# Nanobody designs against a Flavobacteriaceae CoA-binding domain-containing protein

Target sequence: MINVHTVSLYLSPHRQQEYYNYIIELKPQRVLFNPGTENPEFSQLLTSSRIWWENACTIVLLSTNQYQT

Starting nanobody, numbered sequentially like the target: EVQLLESGGGLVQAGDSLRLSCAASGRTSSINDVGWFRQAPGKEREFVAAINWSGGSTYYADSVKGRFTISRDNAKNTVYLQMNSLKPEDTAIYYCAATPPIAVTGRGNERVYAYWGQGTQVTVSS

The predicted pose of the binder on its target:
Amino acid sequence: MINVHTVSLYLSPHRQQEYYNYIIELKPQRVLFNPGTENPEFSQLLTSSRIWWENACTIVLLSTNQYQT
Amino acid sequence: EVQLLESGGGLVQAGDSLRLSCAASGRTSSINDVGWFRQAPGKEREFVAAINWSGGSTYYADSVKGRFTISRDNAKNTVYLQMNSLKPEDTAIYYCAATPPIAVTGRGNERVYAYWGQGTQVTVSS
């Protein structure tokens, strides 16, 4: 089974709610909250599901070679 | 809800071309990528091609590069798979699938696709 490494969120916190289960069931190694998408409720759910998360800009991570392939 | 409907399958001979269509309806703003998967009898479903809904970037499995072309018609909310130089090993049920508006790595991974069509049969005889 091929695992998903990174999920990058560009949705507002309200719009994220319908995708909580979809994202958690993917069991990604990391969820990124891009600027304006930070969501303490979802972050707590991810932590409880043992999924790493961080608040970071995907474009900045890519341009500094920190996004991973 | 997003609904996907495939069409254009059929019986063709090796070397022929065929174009599959995937018509998207419903909440099409909830789509990031549209992809094609295929499943031959007794085999696991495999990735064929994908196109980014808004930007038009395309991705292909190695087995179809140079023979298949994925495209999108903006006016019709439809994605096409042009299949040229068909071979008997291309025989399969072809499924259209779409990812939600969530950016994920691994668009060849069927697990990231949340919306699926019912499939259309393509049979390539020698």

All structures and binding changes described here were computed predictions, with none measured experimentally.

## Design 1: arginine 111 to phenylalanine

Mutating the binder's Arg111 to phenylalanine was predicted to destabilize the complex. This CDR3 arginine had rested against target Met1 and Leu26 and hydrogen-bonded to the backbone of Ile2 and Leu26. A phenyl ring cannot make those bonds, which may explain why the variant could not be placed reliably. The starting design remained the incumbent.

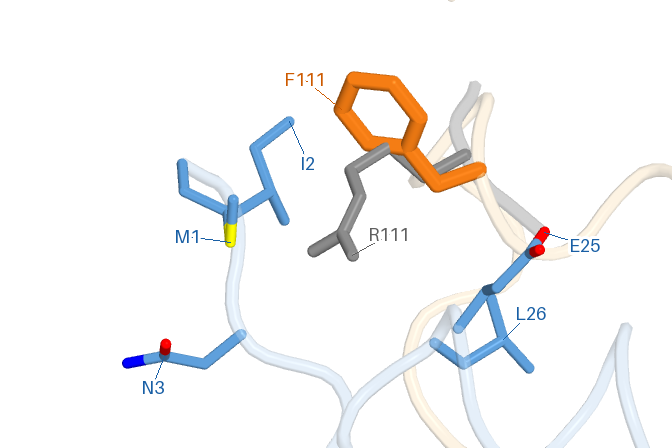
Arginine 111 to phenylalanine near target Met1, Ile2 and Leu26, with the old side chain gray, the new one orange and target residues blue. Here and below, any dashes link polar atoms that lie close in one sampled model; the text counts only contacts that most of the models share.

## Design 2: proline 100 to leucine, arginine 111 to leucine

With these two leucines in CDR3, the modelled interface deteriorated. Pro100 had lain against target Tyr19 and Tyr22, and leucine gave up its backbone rigidity, while Arg111 again lost its hydrogen-bonding group. The binding position became uncertain, and either change could have been responsible.

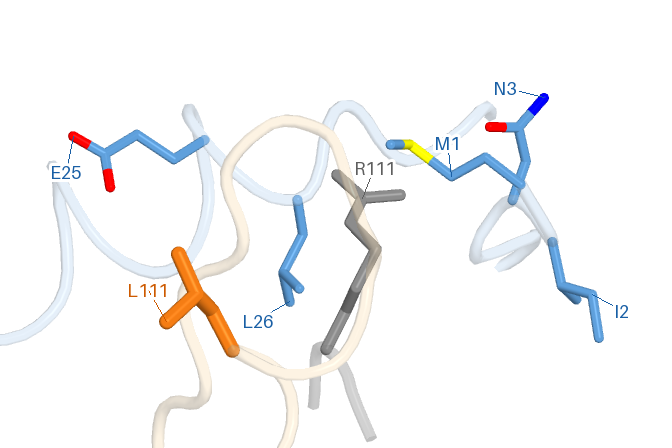
Arginine 111 to leucine, laid onto the earlier pose, near target Met1, Ile2 and Leu26.

## Design 3: valine 112 to tryptophan

Tryptophan at CDR3 position 112 made the modelled interaction weaker. Val112 had bonded to target Tyr22 through its own backbone. A bulky indole may have disturbed that approach, although no dependable arrangement emerged to confirm it.

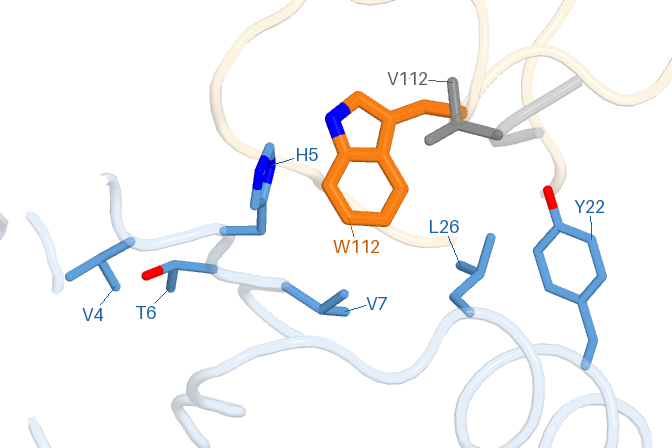
Valine 112 to tryptophan near target Val4, Val7, Tyr22 and Leu26.

## Design 4: proline 100 to phenylalanine

Phenylalanine in place of Pro100 was predicted to destabilize the complex. An aromatic ring could in principle stack with target Tyr19 and Tyr22, but the binder found no settled position. As with leucine, losing proline's compact, rigid ring was a plausible cause.

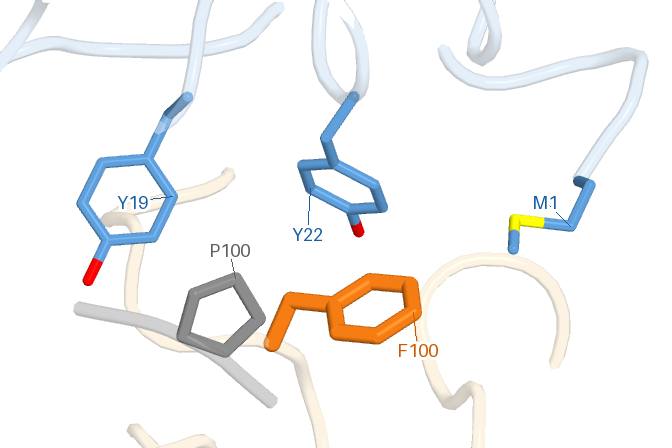
Proline 100 to phenylalanine near target Met1, Tyr19 and Tyr22.

## Design 5: threonine 105 to aspartate, asparagine 109 to valine

These CDR3 mutations improved the modelled interface, and the design became the incumbent. Thr105 had only grazed target His5, Thr6 and Tyr67, whereas Asp105 formed a main-chain hydrogen bond with Thr6, on a target strand. Asn109 had touched target Ile2 and bonded to its backbone; Val109 instead lay loosely near Ile59 and Leu62.

The binder shifted as a whole. Its CDR1 residues Asn32 and Asp33 met target Tyr10, with Asn32 also bonding to that residue's backbone. Binder Arg27 lost its salt bridge to target Glu18, and binder Pro100 left Tyr19 and Tyr22. The gain may have come from this repositioning and could not be assigned to either mutation alone.

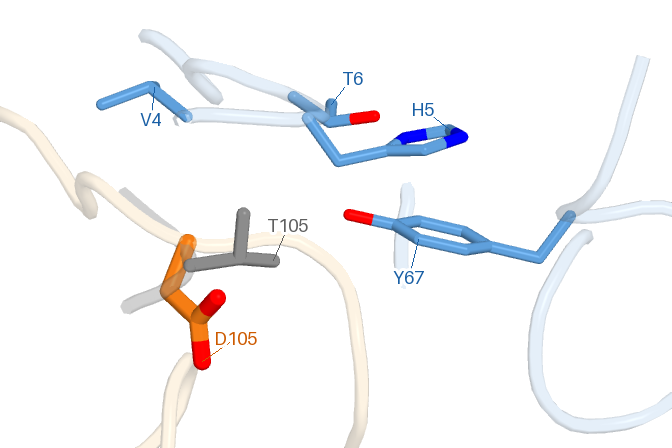
Threonine 105 to aspartate near target Val4, His5, Thr6 and Tyr67.

## Design 6: alanine 103 to threonine, aspartate 105 to threonine

The modelled interaction got weaker with threonine at both positions. Binder Ala103 and Asp105 had paired their backbones with target Ser8 and Thr6, like a neighboring strand. Threonine can make the same main-chain bonds, so those contacts did not explain why the placement became unreliable.

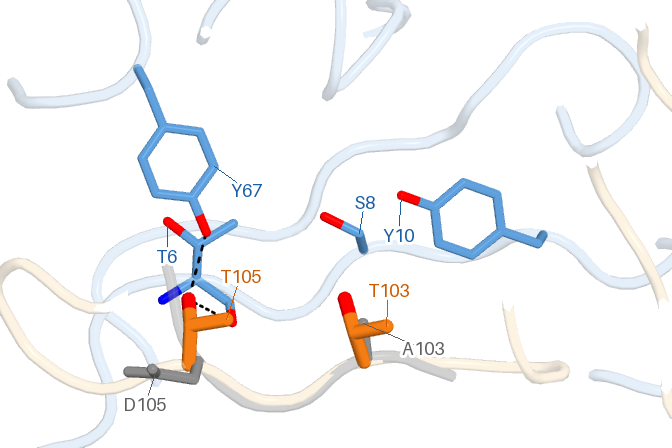
Aspartate 105 to threonine and alanine 103 to threonine near target Thr6, Ser8, Tyr10 and Tyr67.

## Design 7: alanine 103 to asparagine, tyrosine 113 to isoleucine

This CDR3 pair was predicted to destabilize the complex severely, leaving no trustworthy arrangement. Asparagine is less suited to strand geometry and may have upset the pairing of Ala103 with target Ser8. The second mutation removed an aromatic ring that had leaned on target Ile59.

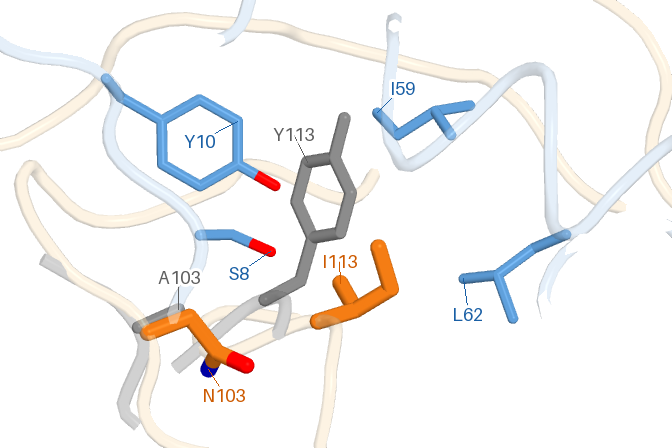
Alanine 103 to asparagine and tyrosine 113 to isoleucine near target Ser8, Tyr10, Ile59 and Leu62.

## Design 8: tyrosine 59 to tryptophan, aspartate 105 to asparagine

With these mutations the modelled interface deteriorated sharply, and the binder's position was unresolved. Its CDR2 Tyr59 had fitted against target Pro35, Cys57 and Val60, where tryptophan may have been too large. Asn105 kept aspartate's shape beside target Thr6 but lacked its charge. The two effects could not be separated.

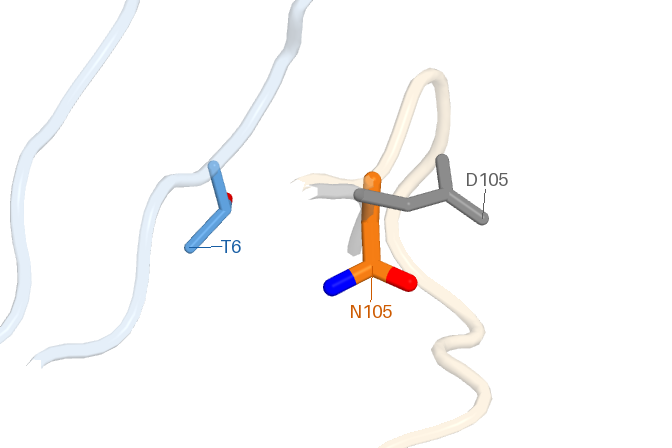
Aspartate 105 to asparagine beside target Thr6.

## Design 9: serine 29 to tyrosine, serine 30 to asparagine

Mutating both CDR1 serines was predicted to stabilize the complex, giving a new incumbent. Ser29 had only brushed target Arg15, while Tyr29 hydrogen-bonded to it through the binder's backbone. Position 30 made no consistent contact before or after. Binder Asn32 exchanged its bond to the target Tyr10 backbone for one to Arg15, suggesting that the pair helped by reshaping the loop.

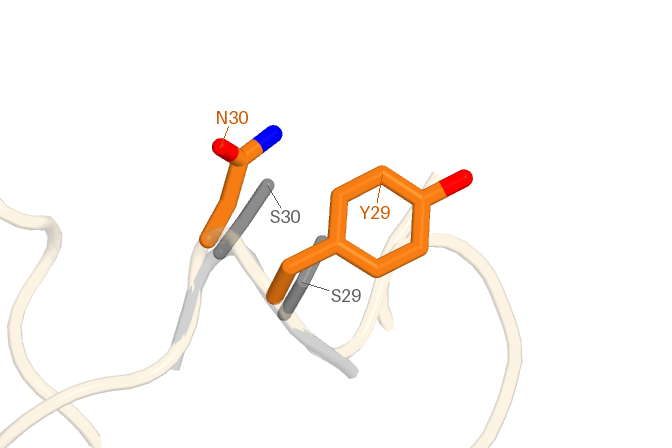
Serine 29 to tyrosine and serine 30 to asparagine, with no target residue close enough to draw.

## Design 10: serine 57 to lysine, glutamate 110 to leucine

Together these mutations made the modelled interaction much weaker, with no credible placement. Ser57 in CDR2 had been at the fringe of target Pro35, and Glu110 in CDR3 at the fringe of Leu62. Such faint contacts did not explain so large a loss.

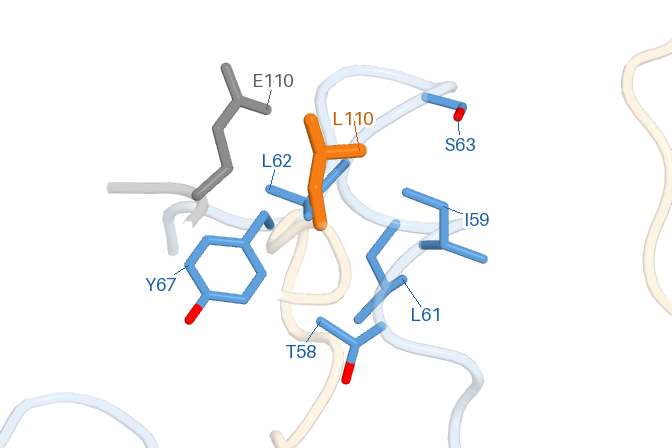
Glutamate 110 to leucine, laid onto the earlier pose, near target Ile59, Leu62 and Tyr67.

## Design 11: alanine 103 to asparagine, valine 104 to glutamine

Introducing these two amides greatly worsened the modelled interface and left the binding position in doubt. Val104 had nestled against target Val4 and Leu26, a hydrophobic setting poorly matched to glutamine. Asn103, opposite target Ser8, had also appeared in design 7, so it could have contributed too.

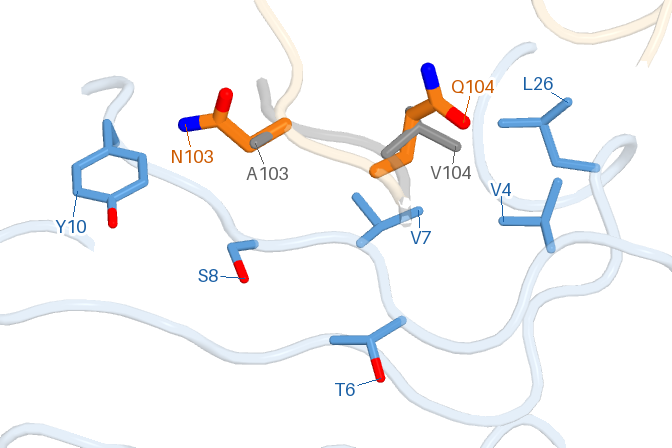
Alanine 103 to asparagine and valine 104 to glutamine near target Val4, Ser8, Tyr10 and Leu26.

## Design 12: isoleucine 102 to alanine

Trimming Ile102 to alanine was predicted to destabilize the complex greatly. This CDR3 side chain had sat among target Leu9, Leu11 and Tyr19. A methyl group probably left that hydrophobic site underfilled, and the binder no longer docked convincingly.

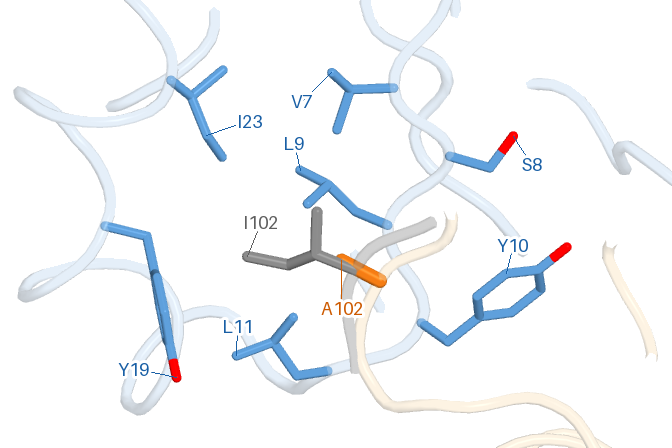
Isoleucine 102 to alanine near target Leu9, Leu11, Tyr19 and Ile23.

## Design 13: asparagine 32 to proline, isoleucine 102 to valine

The modelled interaction was essentially unchanged by this pair, and the incumbent stood. Val102 kept contact with target Leu9 and Tyr19 and traded Leu11 for Ile23, apparently retaining enough hydrophobic bulk. Pro32 lost asparagine's contacts with target Tyr10 and Arg15. In possible compensation, binder Ile31 paired backbones with Tyr10 and binder Tyr29 settled against Arg15, although CDR2 lost contacts with target Pro35.

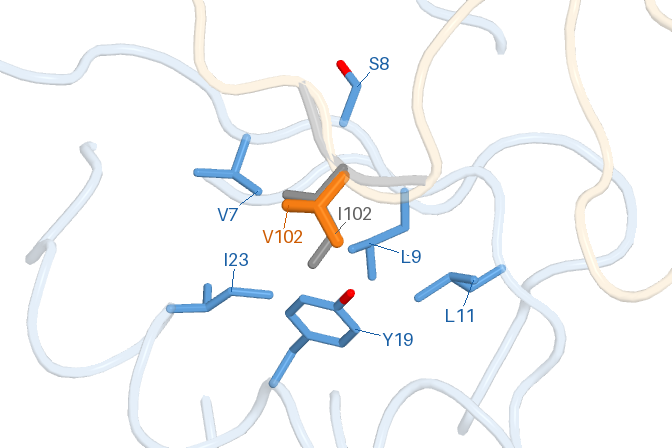
Isoleucine 102 to valine near target Leu9, Leu11, Tyr19 and Ile23.

## Design 14: aspartate 105 to glutamate, valine 109 to phenylalanine

Enlarging both CDR3 residues weakened the modelled interaction. In the incumbent, Asp105 had paired backbones with target His5 and Thr6, and both touched and hydrogen-bonded to Tyr67. Glu105 kept only the Thr6 bond and lay against Val4, so the longer acid may have fitted less well. Phe109 engaged target Ile59 and Leu62 where valine had merely skimmed Tyr67, but this added contact brought no net gain.

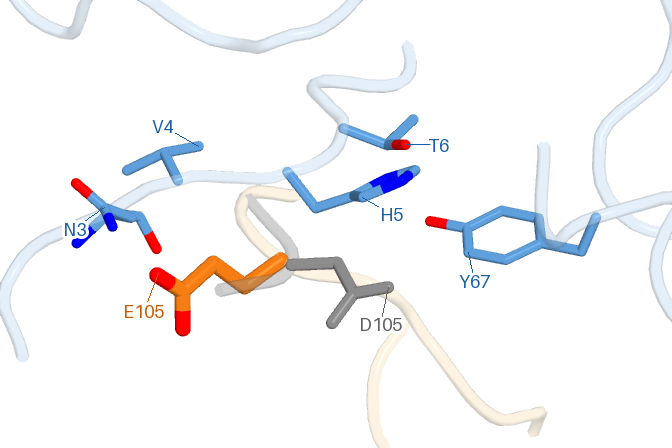
Aspartate 105 to glutamate near target Val4, His5, Thr6 and Tyr67.

## Design 15: glycine 108 to proline, valine 109 to asparagine

The modelled interface deteriorated badly with these CDR3 mutations. Gly108 had made a backbone hydrogen bond to target Gln68; proline, which is rigid and lacks an amide hydrogen, made no lasting contact. Position 109 moved from near target Tyr67 to the edge of Ile2 and Val4. The binder shifted, regaining the starting contacts of Pro100 with target Tyr19 and Tyr22 while its Asn32 and Asp33 left Tyr10. This seemed to undo the repositioning of design 5.

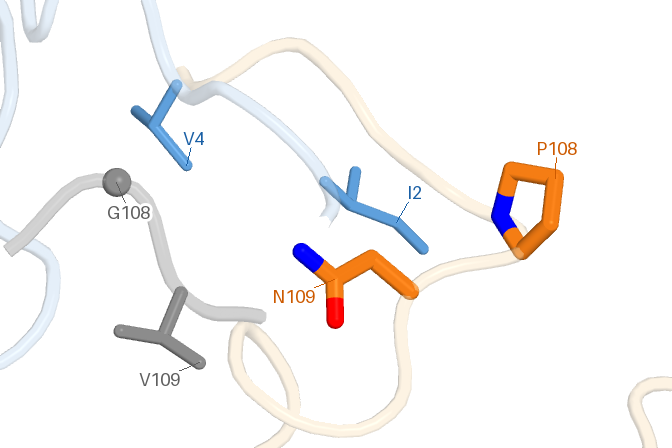
Valine 109 to asparagine and glycine 108 to proline near target Ile2 and Val4, with the old binder laid onto the new pose.

## Design 16: asparagine 32 to histidine, glycine 108 to tyrosine

These ring-bearing replacements were predicted to destabilize the complex. Neither held onto the target, whereas Asn32 had engaged Tyr10 and Arg15, and Gly108 had bonded to Gln68. The binder shifted again, restoring its Arg27 salt bridge to target Glu18 but separating framework Phe47 from target Ile59. Since design 13 had tolerated losing Asn32, the loss of glycine's flexibility was a plausible, unproven cause.

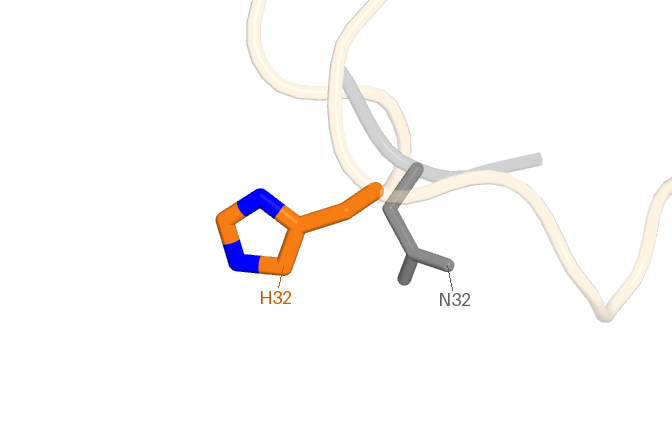
Asparagine 32 to histidine, with the old binder laid onto the new pose and no target residue close enough to draw.

## Design 17: alanine 103 to glutamate

Glutamate at CDR3 position 103 made the modelled interaction stronger, and this design became the incumbent. Glu103 preserved the backbone pairing with target Ser8 and added contact with Tyr10. Its longer, unbranched stem may have reached the ring more comfortably than threonine or asparagine could. Binder Ile102 also traded target Leu11 for Tyr22, and binder Val109 met target Ile59.

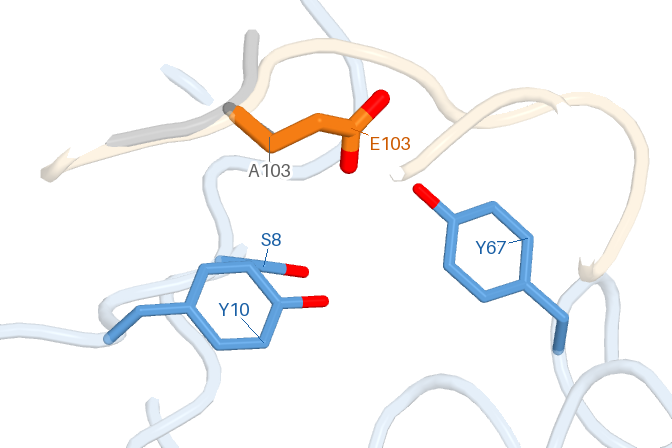
Alanine 103 to glutamate near target Ser8, Tyr10 and Tyr67.

## Design 18: tyrosine 29 to serine, aspartate 105 to threonine

Restoring these starting residues was predicted to destabilize the complex substantially. Ser29 lost the contact that tyrosine had made with target Arg15. Thr105 retained aspartate's hydrogen bonds to the target His5 and Thr6 backbone but no longer lay against His5. The binder shifted, with Pro100 returning to target Tyr19 and Tyr22, and Asn32 and Asp33 leaving Tyr10. Those local bonds alone were apparently insufficient to hold its orientation.

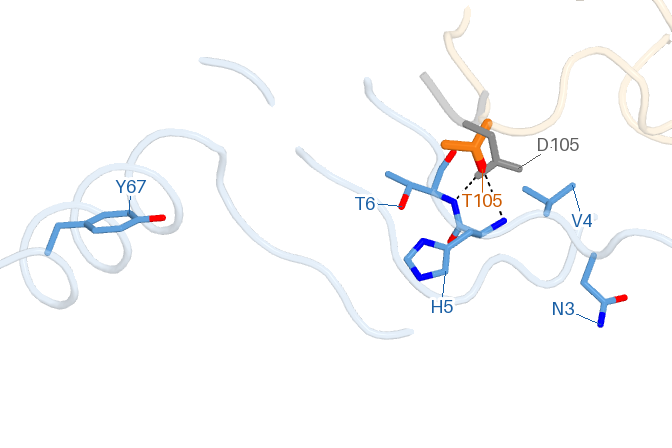
Aspartate 105 to threonine near target Val4, His5, Thr6 and Tyr67.

## The final design

Design 17 was the best overall, carrying Tyr29, Asn30, Glu103, Asp105 and Val109 as mutations. Its modelled interface was greatly improved over the start, although the prediction was only moderately confident.

Final sequence: EVQLLESGGGLVQAGDSLRLSCAASGRTYNINDVGWFRQAPGKEREFVAAINWSGGSTYYADSVKGRFTISRDNAKNTVYLQMNSLKPEDTAIYYCAATPPIEVDGRGVERVYAYWGQGTQVTVSS

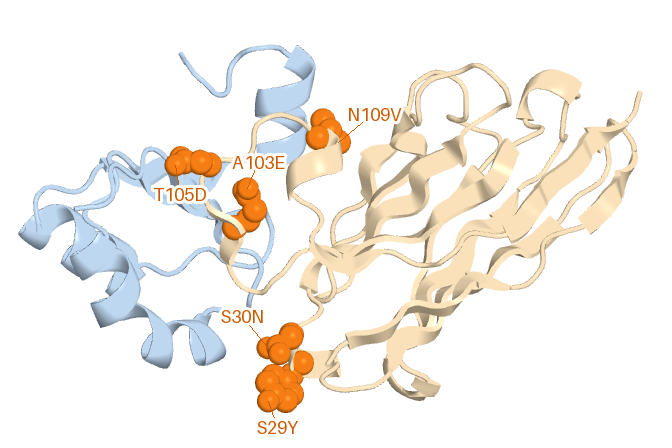
The final complex, with the target pale blue, the binder pale orange and side chains that differ from the start as orange spheres.

## What the target wanted from a binder

The predictions favored a CDR3 running alongside the target's strand, with binder positions 101, 103 and 105 pairing backbones with Tyr10, Ser8 and Thr6. They favored a branched hydrophobic residue at 102, against target Leu9, Tyr19, Tyr22 and Ile23, and glutamate at 103, against Tyr10. The best design also kept valine at 104 against target Val4, a short acid at 105 beside His5, and flexible glycine at 108.

Around this core, the favored arrangement put binder Tyr29 on target Arg15, binder Asn32 and Asp33 on Tyr10, and CDR2 on Pro35 and Val60. Binder Phe47 and Val109 supplied hydrophobic contact with target Ile59.

The clearest change to avoid was shrinking position 102 to alanine. Designs with asparagine at 103, glutamine at 104, or replacements for Asp105 or Gly108 also fared worse, though always with a second mutation. Once the binder had shifted, the predictions disfavored every variant that pulled Asp33 off target Tyr10 and returned Pro100 to target Tyr19.